# An antibody Fv against a DUF4258 protein

The starting design was an antibody Fv that sat across helix, loop and strand residues of a DUF4258 domain-containing protein from Candidatus Hakubella thermalkaliphila. All structures and binding outcomes here were predicted by computer, and none was measured in an assay.

Target sequence: MEEKVEFTKYVQLQMQEREINHEAVLDTLKSPGQILSGKKERKIAQKKLDRGGQKGLLRVIFEEGACAKVVITVYWTSKIEKYWR

Starting design: VH: EVQLQESGPSLVKPSQTLSLTCSVTGDSVTNGFWSWIRKFPGNKLEYMGYINEAGETLYHPSLKSRISITRDTSKNQYYLQLNSVTTEDTATYYCASNRYGVWGAGTTVTVSS VL: DIVLTQSPATLSVTPGDSVSLSCRASQSVYNSLHWYQQKSHESPRLLIKYTNELMSGIPSRFSGSGSGTDFTLSINSVETEDFGMYFCQQSYNGLRTFGGGTKLEIK

Predicted complex (target, then binder):
């Protein structure tokens, strides 16, 4: 089954500001290190990802739609121990 | 409209700490990523690092041992501190908004005894 | 580090000429390649983001193309205000790097 990922204009701007490329988000959704439950029907796919030689974690908050995953927000953080299970 | 303005000394002695301030108007320094970039004699640009909306920083590996980027949200300013400077740190220093692609006018800092 | 190599280092032209400036990345940066202009005594000005997205207020004679490792900034019919330095900059994977620049000068 082909899985479609949707990025709203707001999320696309957020990704540009945070310098997070689409491939990293898609890879994290496809091959996450962990998937956690968020509020309501949101899920969090997260994966360890180095940035400029600094260890960190890419976190992708999304909702599962009928035909697509809808990305709600994304961010990278160096605080792995705060979020990693 | 977002504007950035660098301020600080134009002359610093070797081994001292270079401290620069970026004053931001038109948006909060807590929105988006805020960068320091420098331009060496000969038109070479070096990205020094950023501070993001969460207050986390990323530094160029060659500078990591002596650079610090901080902010003061009440003054809407962010700062560059570069320790143990040498004459090779002589450059024009710019602050910049990643969100808007807007840079300050730049401030030339000479490191000389 | 992702190294950006700009060529040529200097490009001498007459106003009205059309030119292309090259930027080559040491590894794929996908479309995360941006172009800046810096005129004498001015700060850099973002012209094009993400390969081909022209910034508001930038004349349509500027355009960008390419992908992956090979990128081009094109200026159709250079005007006298276009002379100056042009830098490419990549933002793939967080740590930005800049090319060495191309100086566009009057012949």
């Amino acid at each position: 089954m082909e899985e479609k990922v949707e990025f709203t204009k707001y999320v696309q701007l957020q990704m540009q500001e945070r310098e997070i490329n689409h491939e990293a988000v898609l890879d994290t959704l496809k091959s996450p290190g962990q998937i956690l439950s968020g509020k309501k029907e949101r899920k969090i796919a997260q994966k360890k990802l180095d940035r400029g030689g600094q260890k960190g974690l890419l976190r992708v908050i999304f909702e599962e739609g009928a035909c697509a995953k809808v990305v709600i927000t994304v961010y990278w953080t160096s605080k792995i121990e705060k979020y990693w299970r | 409209e977002v504007q950035l303005q660098e301020s600080g000394p134009s002359l610093v002695k070797p081994s001292q700490t270079l401290s620069l301030t970026c004053s931001v108007t038109g948006d909060s320094v807590t929105n988006g990523f805020w960068s320091w970039i420098r331009k060496f004699p000969g038109n070479k640009l070096e990205y020094m690092g950023y501070i993001n909306e969460a207050g986390e920083t990323l530094y160029h590996p060659s500078l990591k041992s002596r650079i610090s980027i901080t902010r003061d949200t009440s003054k809407n300013q962010y700062y560059l501190q570069l320790n143990s400077v040498t004459t090779e740190d002589t450059a024009t220093y710019y602050c910049a908004s990643n969100r808007y692609g807007v840079w300050g006018a730049g401030t030339t800092v000479t490191v000389s005894s | 580090d992702i190294v950006l190599t700009q060529s040529p280092a200097t490009l001498s032209v007459t106003p009205g000429d059309s030119v292309s400036l090259s930027c080559r990345a040491s590894q794929s940066v996908y479309n995360s390649l941006h172009w800046y202009q810096q005129k004498s005594h001015e700060s850099p000005r973002l012209l094009i983001k993400y390969t081909n997205e022209l910034m508001s207020g930038i004349p349509s004679r500027f355009s960008g193309s390419g992908s992956g490792t090979d990128f081009t900034l094109s200026i159709n019919s250079v005007e006298t205000e276009d002379f100056g330095m042009y830098f490419c900059q990549q933002s793939y994977n967080g740590l930005r790097t800049f090319g060495g620049g191309t100086k566009l000068e009057i012949k």

Numbering runs sequentially along each chain, without an antibody numbering scheme. Heavy Arg99, heavy Glu53 and light Arg96 formed salt bridges with target Glu17, Arg18 and Glu19, respectively. Heavy CDR-H2 also reached target Arg51, Gln54 and Thr77 through Lys79, while light-chain tyrosines lay against target Gln16, Asn21 and Glu23. Each new design was made from, and compared with, the best so far, called the incumbent.

## Heavy Arg99→Gly

For this binder, heavy Arg99→Gly was predicted to hinder binding severely. The CDR-H3 arginine had paired with Glu17 on a target helix, and the variant could not be placed reliably. Glycine removes the charge and frees the backbone, and either may have contributed.

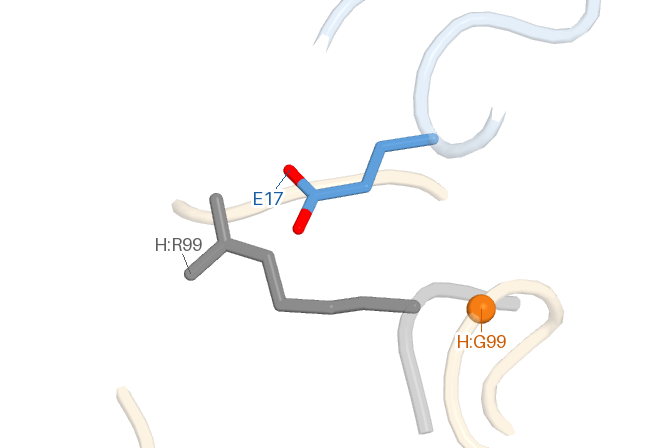
Heavy Arg99→Gly beside target Glu17, with the old side chain gray, the new one orange and target residues blue. Only one of the repeated predictions is pictured each time, with dashes for its possible hydrogen bonds; a bond that most other predictions lack is treated as absent in the text.

## Light Arg96→Phe

The light Arg96→Phe variant seemed, in the model, to bind far less strongly than the incumbent. This CDR-L3 arginine had formed a salt bridge with Glu19 in a target loop. No dependable pose emerged with phenylalanine, whose nonpolar ring presumably offered the carboxylate little.

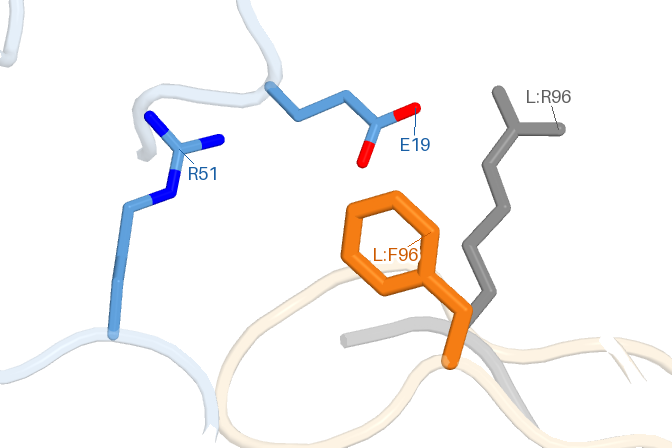
Light Arg96→Phe laid onto the earlier design's pose, with target Glu19 and Arg51.

## Light Tyr50→Thr

Light Tyr50 was replaced with threonine, and the computed outcome was a steep decline. The CDR-L2 tyrosine had rested against the target's helical Gln16, whereas the variant's placement was uncertain. Short, branched threonine may have been unable to reach that surface.

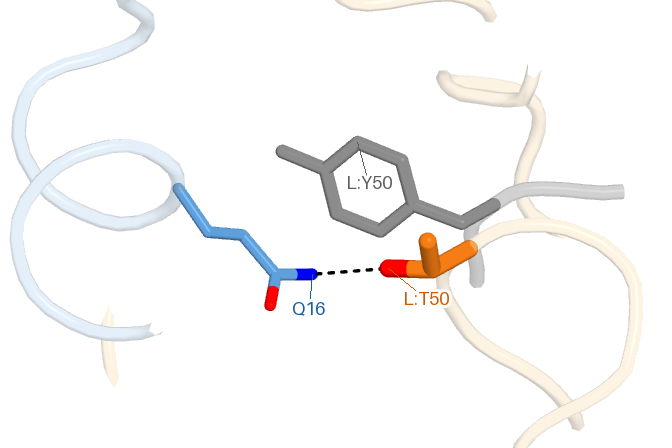
Light Tyr50→Thr beside target Gln16.

## Light Arg96→Asn

Compared with the incumbent, light Arg96→Asn produced much looser predicted binding. Asparagine is polar, but too short and neutral to reproduce the salt bridge to target Glu19. The model found no convincing complex.

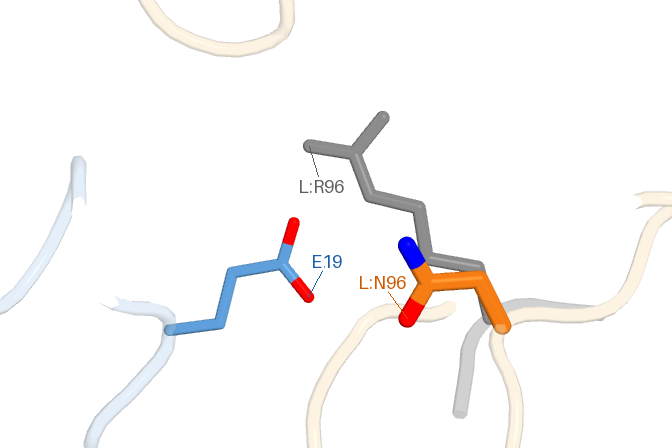
Light Arg96→Asn laid onto the earlier design's pose, with target Glu19.

## Light Arg96→Gln

In silico, the light Arg96→Gln variant's affinity fell far below the incumbent's. Glutamine reaches farther than asparagine, yet the pose was again unreliable. A longer hydrogen-bond donor apparently could not replace the positive charge facing target Glu19.

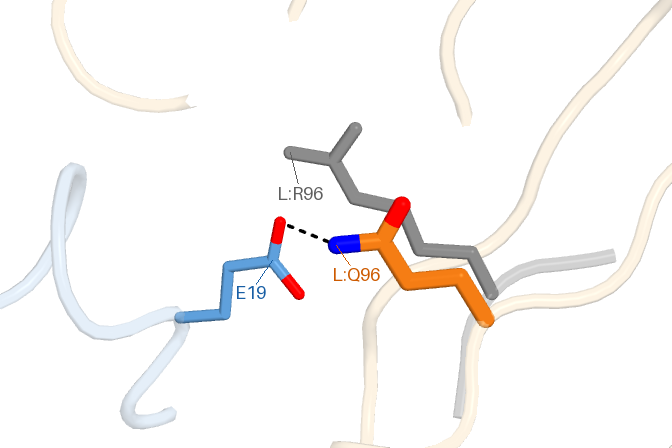
Light Arg96→Gln beside target Glu19.

## Light Arg96→Tyr

Light Arg96→Tyr was predicted to hinder binding greatly. Tyrosine offers both bulk and a hydroxyl, but it too left the complex ill defined. Every replacement here had removed the cation, which pointed to the charge pair with target Glu19 as the essential feature.

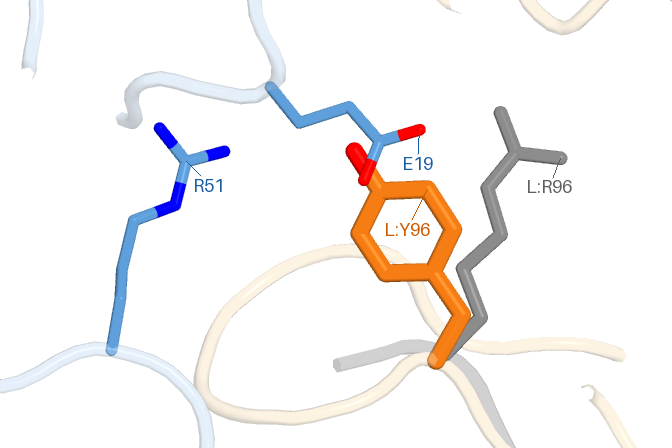
Light Arg96→Tyr laid onto the earlier design's pose, with target Glu19 and Arg51.

## Heavy Tyr50→Phe

The heavy Tyr50→Phe variant appeared in the calculation to bind much more weakly than the incumbent. This CDR-H2 tyrosine had only grazed Arg51 on a target strand, yet the variant had no trustworthy pose. So light a contact did not explain the loss, although the hydroxyl, the only group removed, evidently mattered.

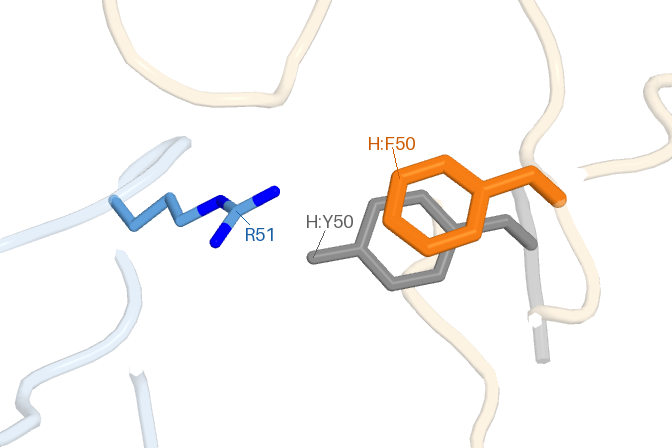
Heavy Tyr50→Phe beside target Arg51.

## Light Ser91→Asp

Light Ser91 became aspartate, and the predicted result was a sharp decline. The CDR-L3 serine had just brushed target Glu19, and the variant did not settle into a clear binding mode. The new carboxylate probably repelled that glutamate.

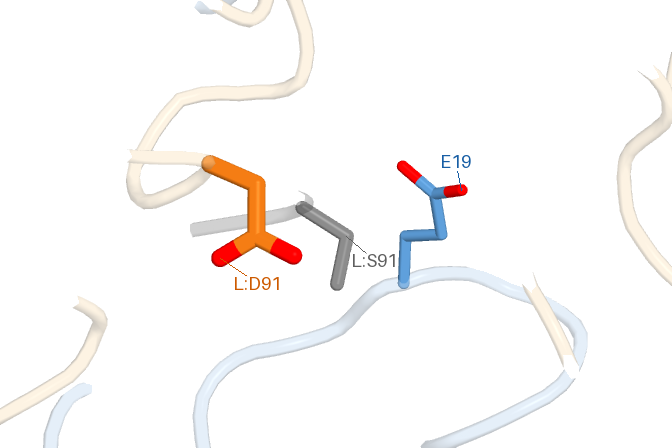
Light Ser91→Asp beside target Glu19.

## Heavy Glu53→Met

Heavy Glu53→Met produced far looser modelled binding than the incumbent. The CDR-H2 glutamate had formed a salt bridge with the target's helical Arg18, and without it the docking was uncertain. Methionine has comparable reach, so the missing charge was the likely cause.

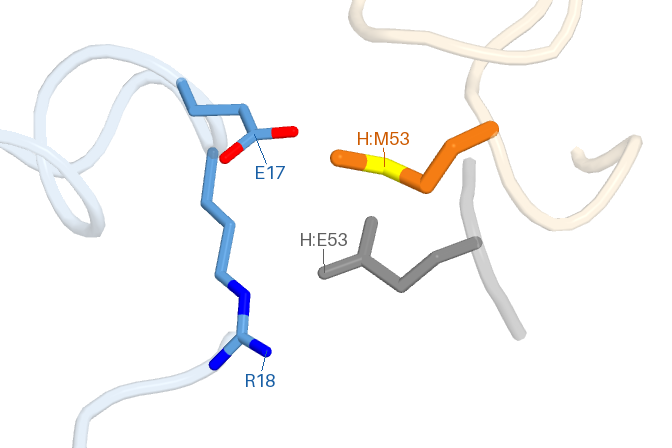
Heavy Glu53→Met near target Glu17 and Arg18.

## Heavy Phe33→Tyr

In silico, the heavy Phe33→Tyr variant's affinity improved over the incumbent's. The CDR-H1 ring still lay against target Arg18, a natural partner for an aromatic, and the residue now also hydrogen-bonded to target Glu17. That bond came from the binder's backbone, so the added hydroxyl may have acted indirectly, by adjusting how the loop sat. This design became the incumbent.

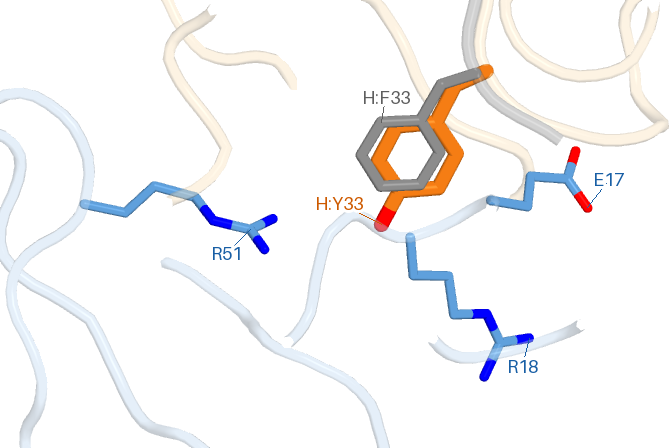
Heavy Phe33→Tyr with target Glu17, Arg18 and Arg51.

## Heavy Asn52→Asp

For this binder, heavy Asn52→Asp was predicted to hinder binding. Neither residue kept a lasting contact with the target from this CDR-H2 position. In the variant, however, neighbouring heavy Glu53 lay close to the like-charged target Glu17, suggesting that the extra acid had disturbed the local charge arrangement. Asparagine stayed.

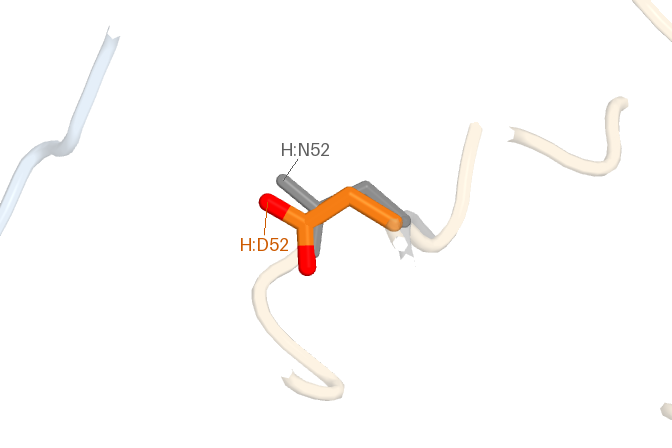
Heavy Asn52→Asp, with no target residue near enough to draw.

## Light Ser32→Ala

The light Ser32→Ala variant seemed to bind about as strongly as the incumbent in the model. Neither small side chain engaged the target consistently from CDR-L1, so the hydroxyl probably had little to contribute. The replacement was not carried forward.

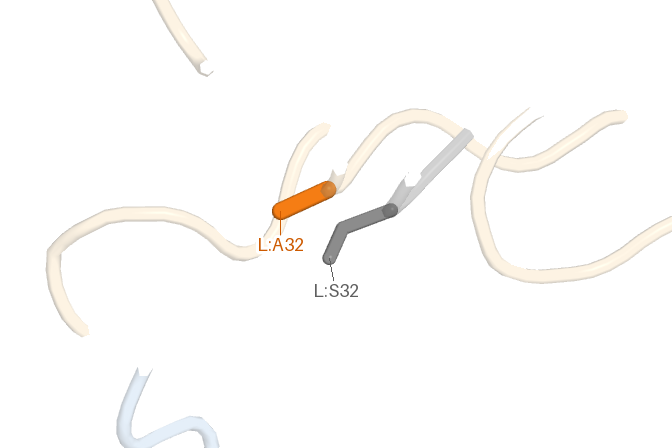
Light Ser32→Ala, with no target residue within drawing range.

## Heavy Glu53→Leu

Heavy Glu53 was changed to leucine, and the computed outcome was a large decline. As with methionine, a nonpolar side chain took the place of the salt bridge to target Arg18, and no credible pose remained. The position appeared to need its acid even with heavy Tyr33 present.

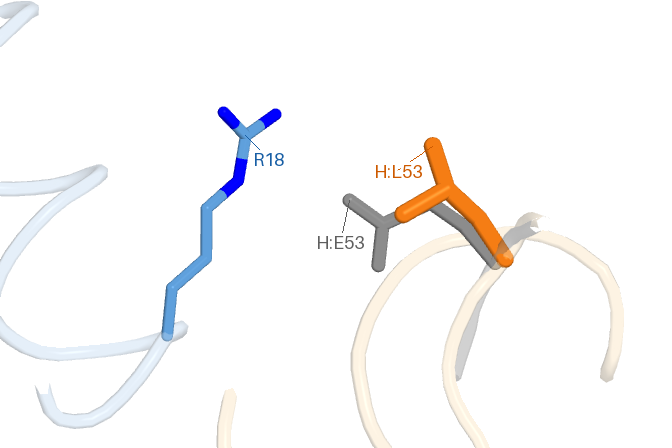
Heavy Glu53→Leu beside target Arg18.

## Light Tyr30→Ser

Compared with the incumbent, light Tyr30→Ser produced tighter predicted binding. The CDR-L1 tyrosine had leaned on the target's helical Glu23, while serine made no persistent contact. The contacts alone did not explain the gain, though a bulky ring may have crowded the carboxylate or shielded it from water. This design became the incumbent.

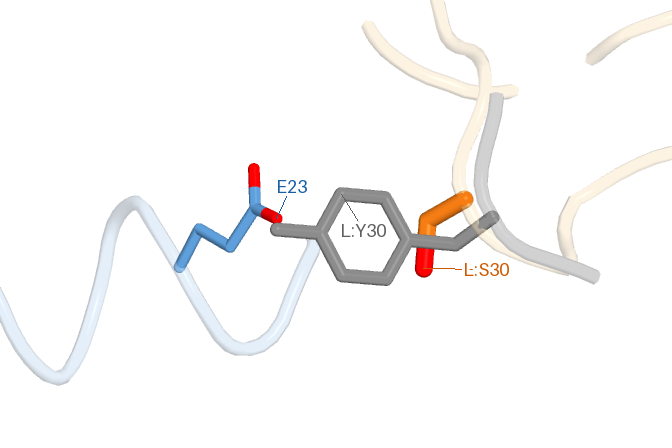
Light Tyr30→Ser near target Glu23.

## Light Tyr50→Met

The light Tyr50→Met variant's computed affinity was on par with the incumbent's. By now the tyrosine both lay against target Gln16 and hydrogen-bonded to its backbone, and methionine kept only the packing. Together with the threonine result, obtained on an earlier design, this suggested that reach and surface mattered more than the ring or hydroxyl. Tyrosine was retained.

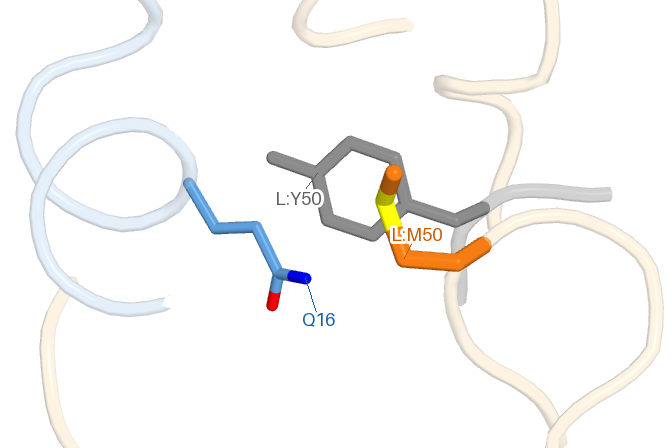
Light Tyr50→Met beside target Gln16.

## Heavy Tyr59→His

Heavy Tyr59→His was predicted to help binding. The CDR-H2 tyrosine had made only glancing contact with Gln54 on a target strand, whereas histidine hydrogen-bonded to it through its own backbone. Elsewhere, light Tyr92 gained a hydrogen bond to target Asn21. The smaller ring may have let the Fv seat itself more closely, and this design became the incumbent.

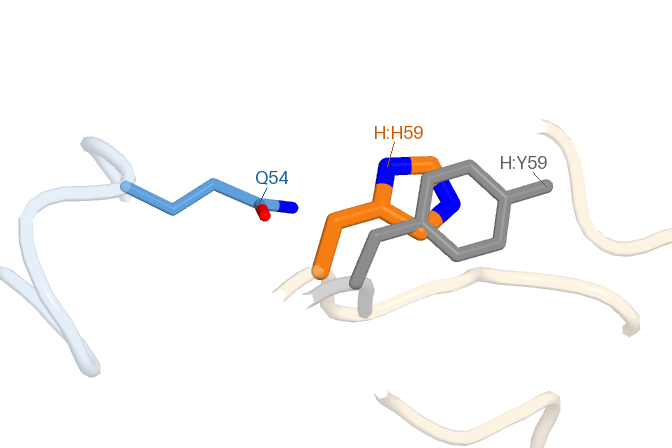
Heavy Tyr59→His beside target Gln54.

## Light Ser32→Ala

On this incumbent, the light Ser32→Ala variant appeared in the model to bind about equally well. As before, neither serine nor alanine held a contact with the target, and the changes made in between had not exposed a preference. Serine stayed.

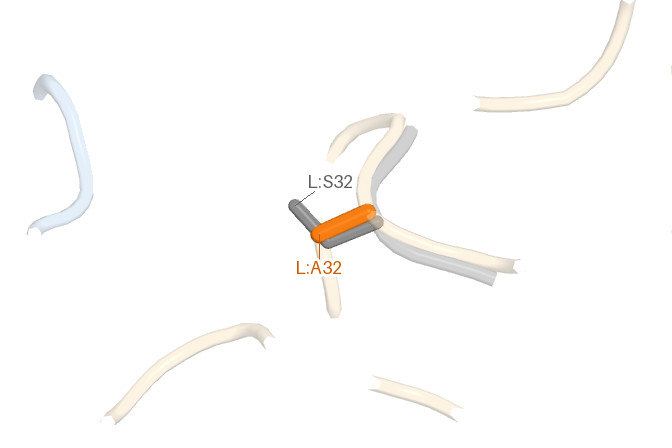
Light Ser32→Ala, with no target residue close enough to show.

## What the target wants from a binder

The best design combined heavy Phe33→Tyr + light Tyr30→Ser + heavy Tyr59→His. It was predicted to bind far better than the starting design, with a confidently modelled interface.

Final design: VH: EVQLQESGPSLVKPSQTLSLTCSVTGDSVTNGYWSWIRKFPGNKLEYMGYINEAGETLHHPSLKSRISITRDTSKNQYYLQLNSVTTEDTATYYCASNRYGVWGAGTTVTVSS VL: DIVLTQSPATLSVTPGDSVSLSCRASQSVSNSLHWYQQKSHESPRLLIKYTNELMSGIPSRFSGSGSGTDFTLSINSVETEDFGMYFCQQSYNGLRTFGGGTKLEIK

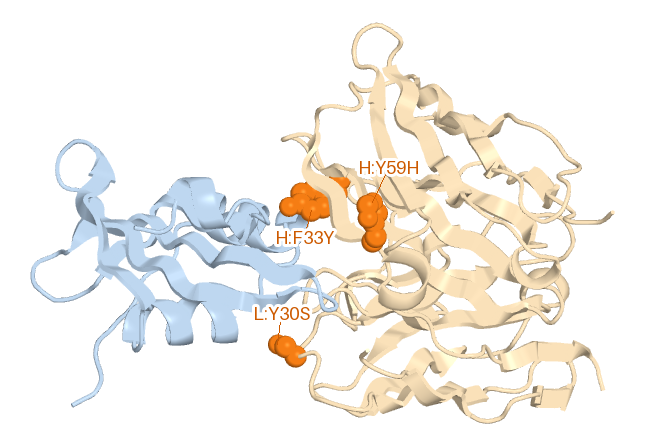
The whole final complex, with the target pale blue, the binder pale orange and the side chains that differ from the start as orange spheres.

Above all, the predictions favored matching the charges of target Glu17, Arg18 and Glu19 with heavy Arg99, heavy Glu53 and light Arg96. They also favored tyrosine at heavy 33, against target Arg18, although its bond to Glu17 did not persist in the final model. Heavy 50 needed tyrosine over phenylalanine, and in the final complex it hydrogen-bonded to target Arg51.

Around that core, the predictions favored a long side chain such as tyrosine or methionine at light 50, histidine at heavy 59 and a small serine at light 30. Light 32 accepted serine or alanine. Heavy Glu56, heavy Leu58, heavy Asn98, light Tyr92 and light Leu95 also contacted the target but were never varied, so their preferences remained unknown.

The changes to avoid, according to the predictions, were neutralizing any of the salt-bridging residues, removing the hydroxyl of heavy Tyr50, shortening light 50 to threonine, and adding an acid at light 91 or heavy 52.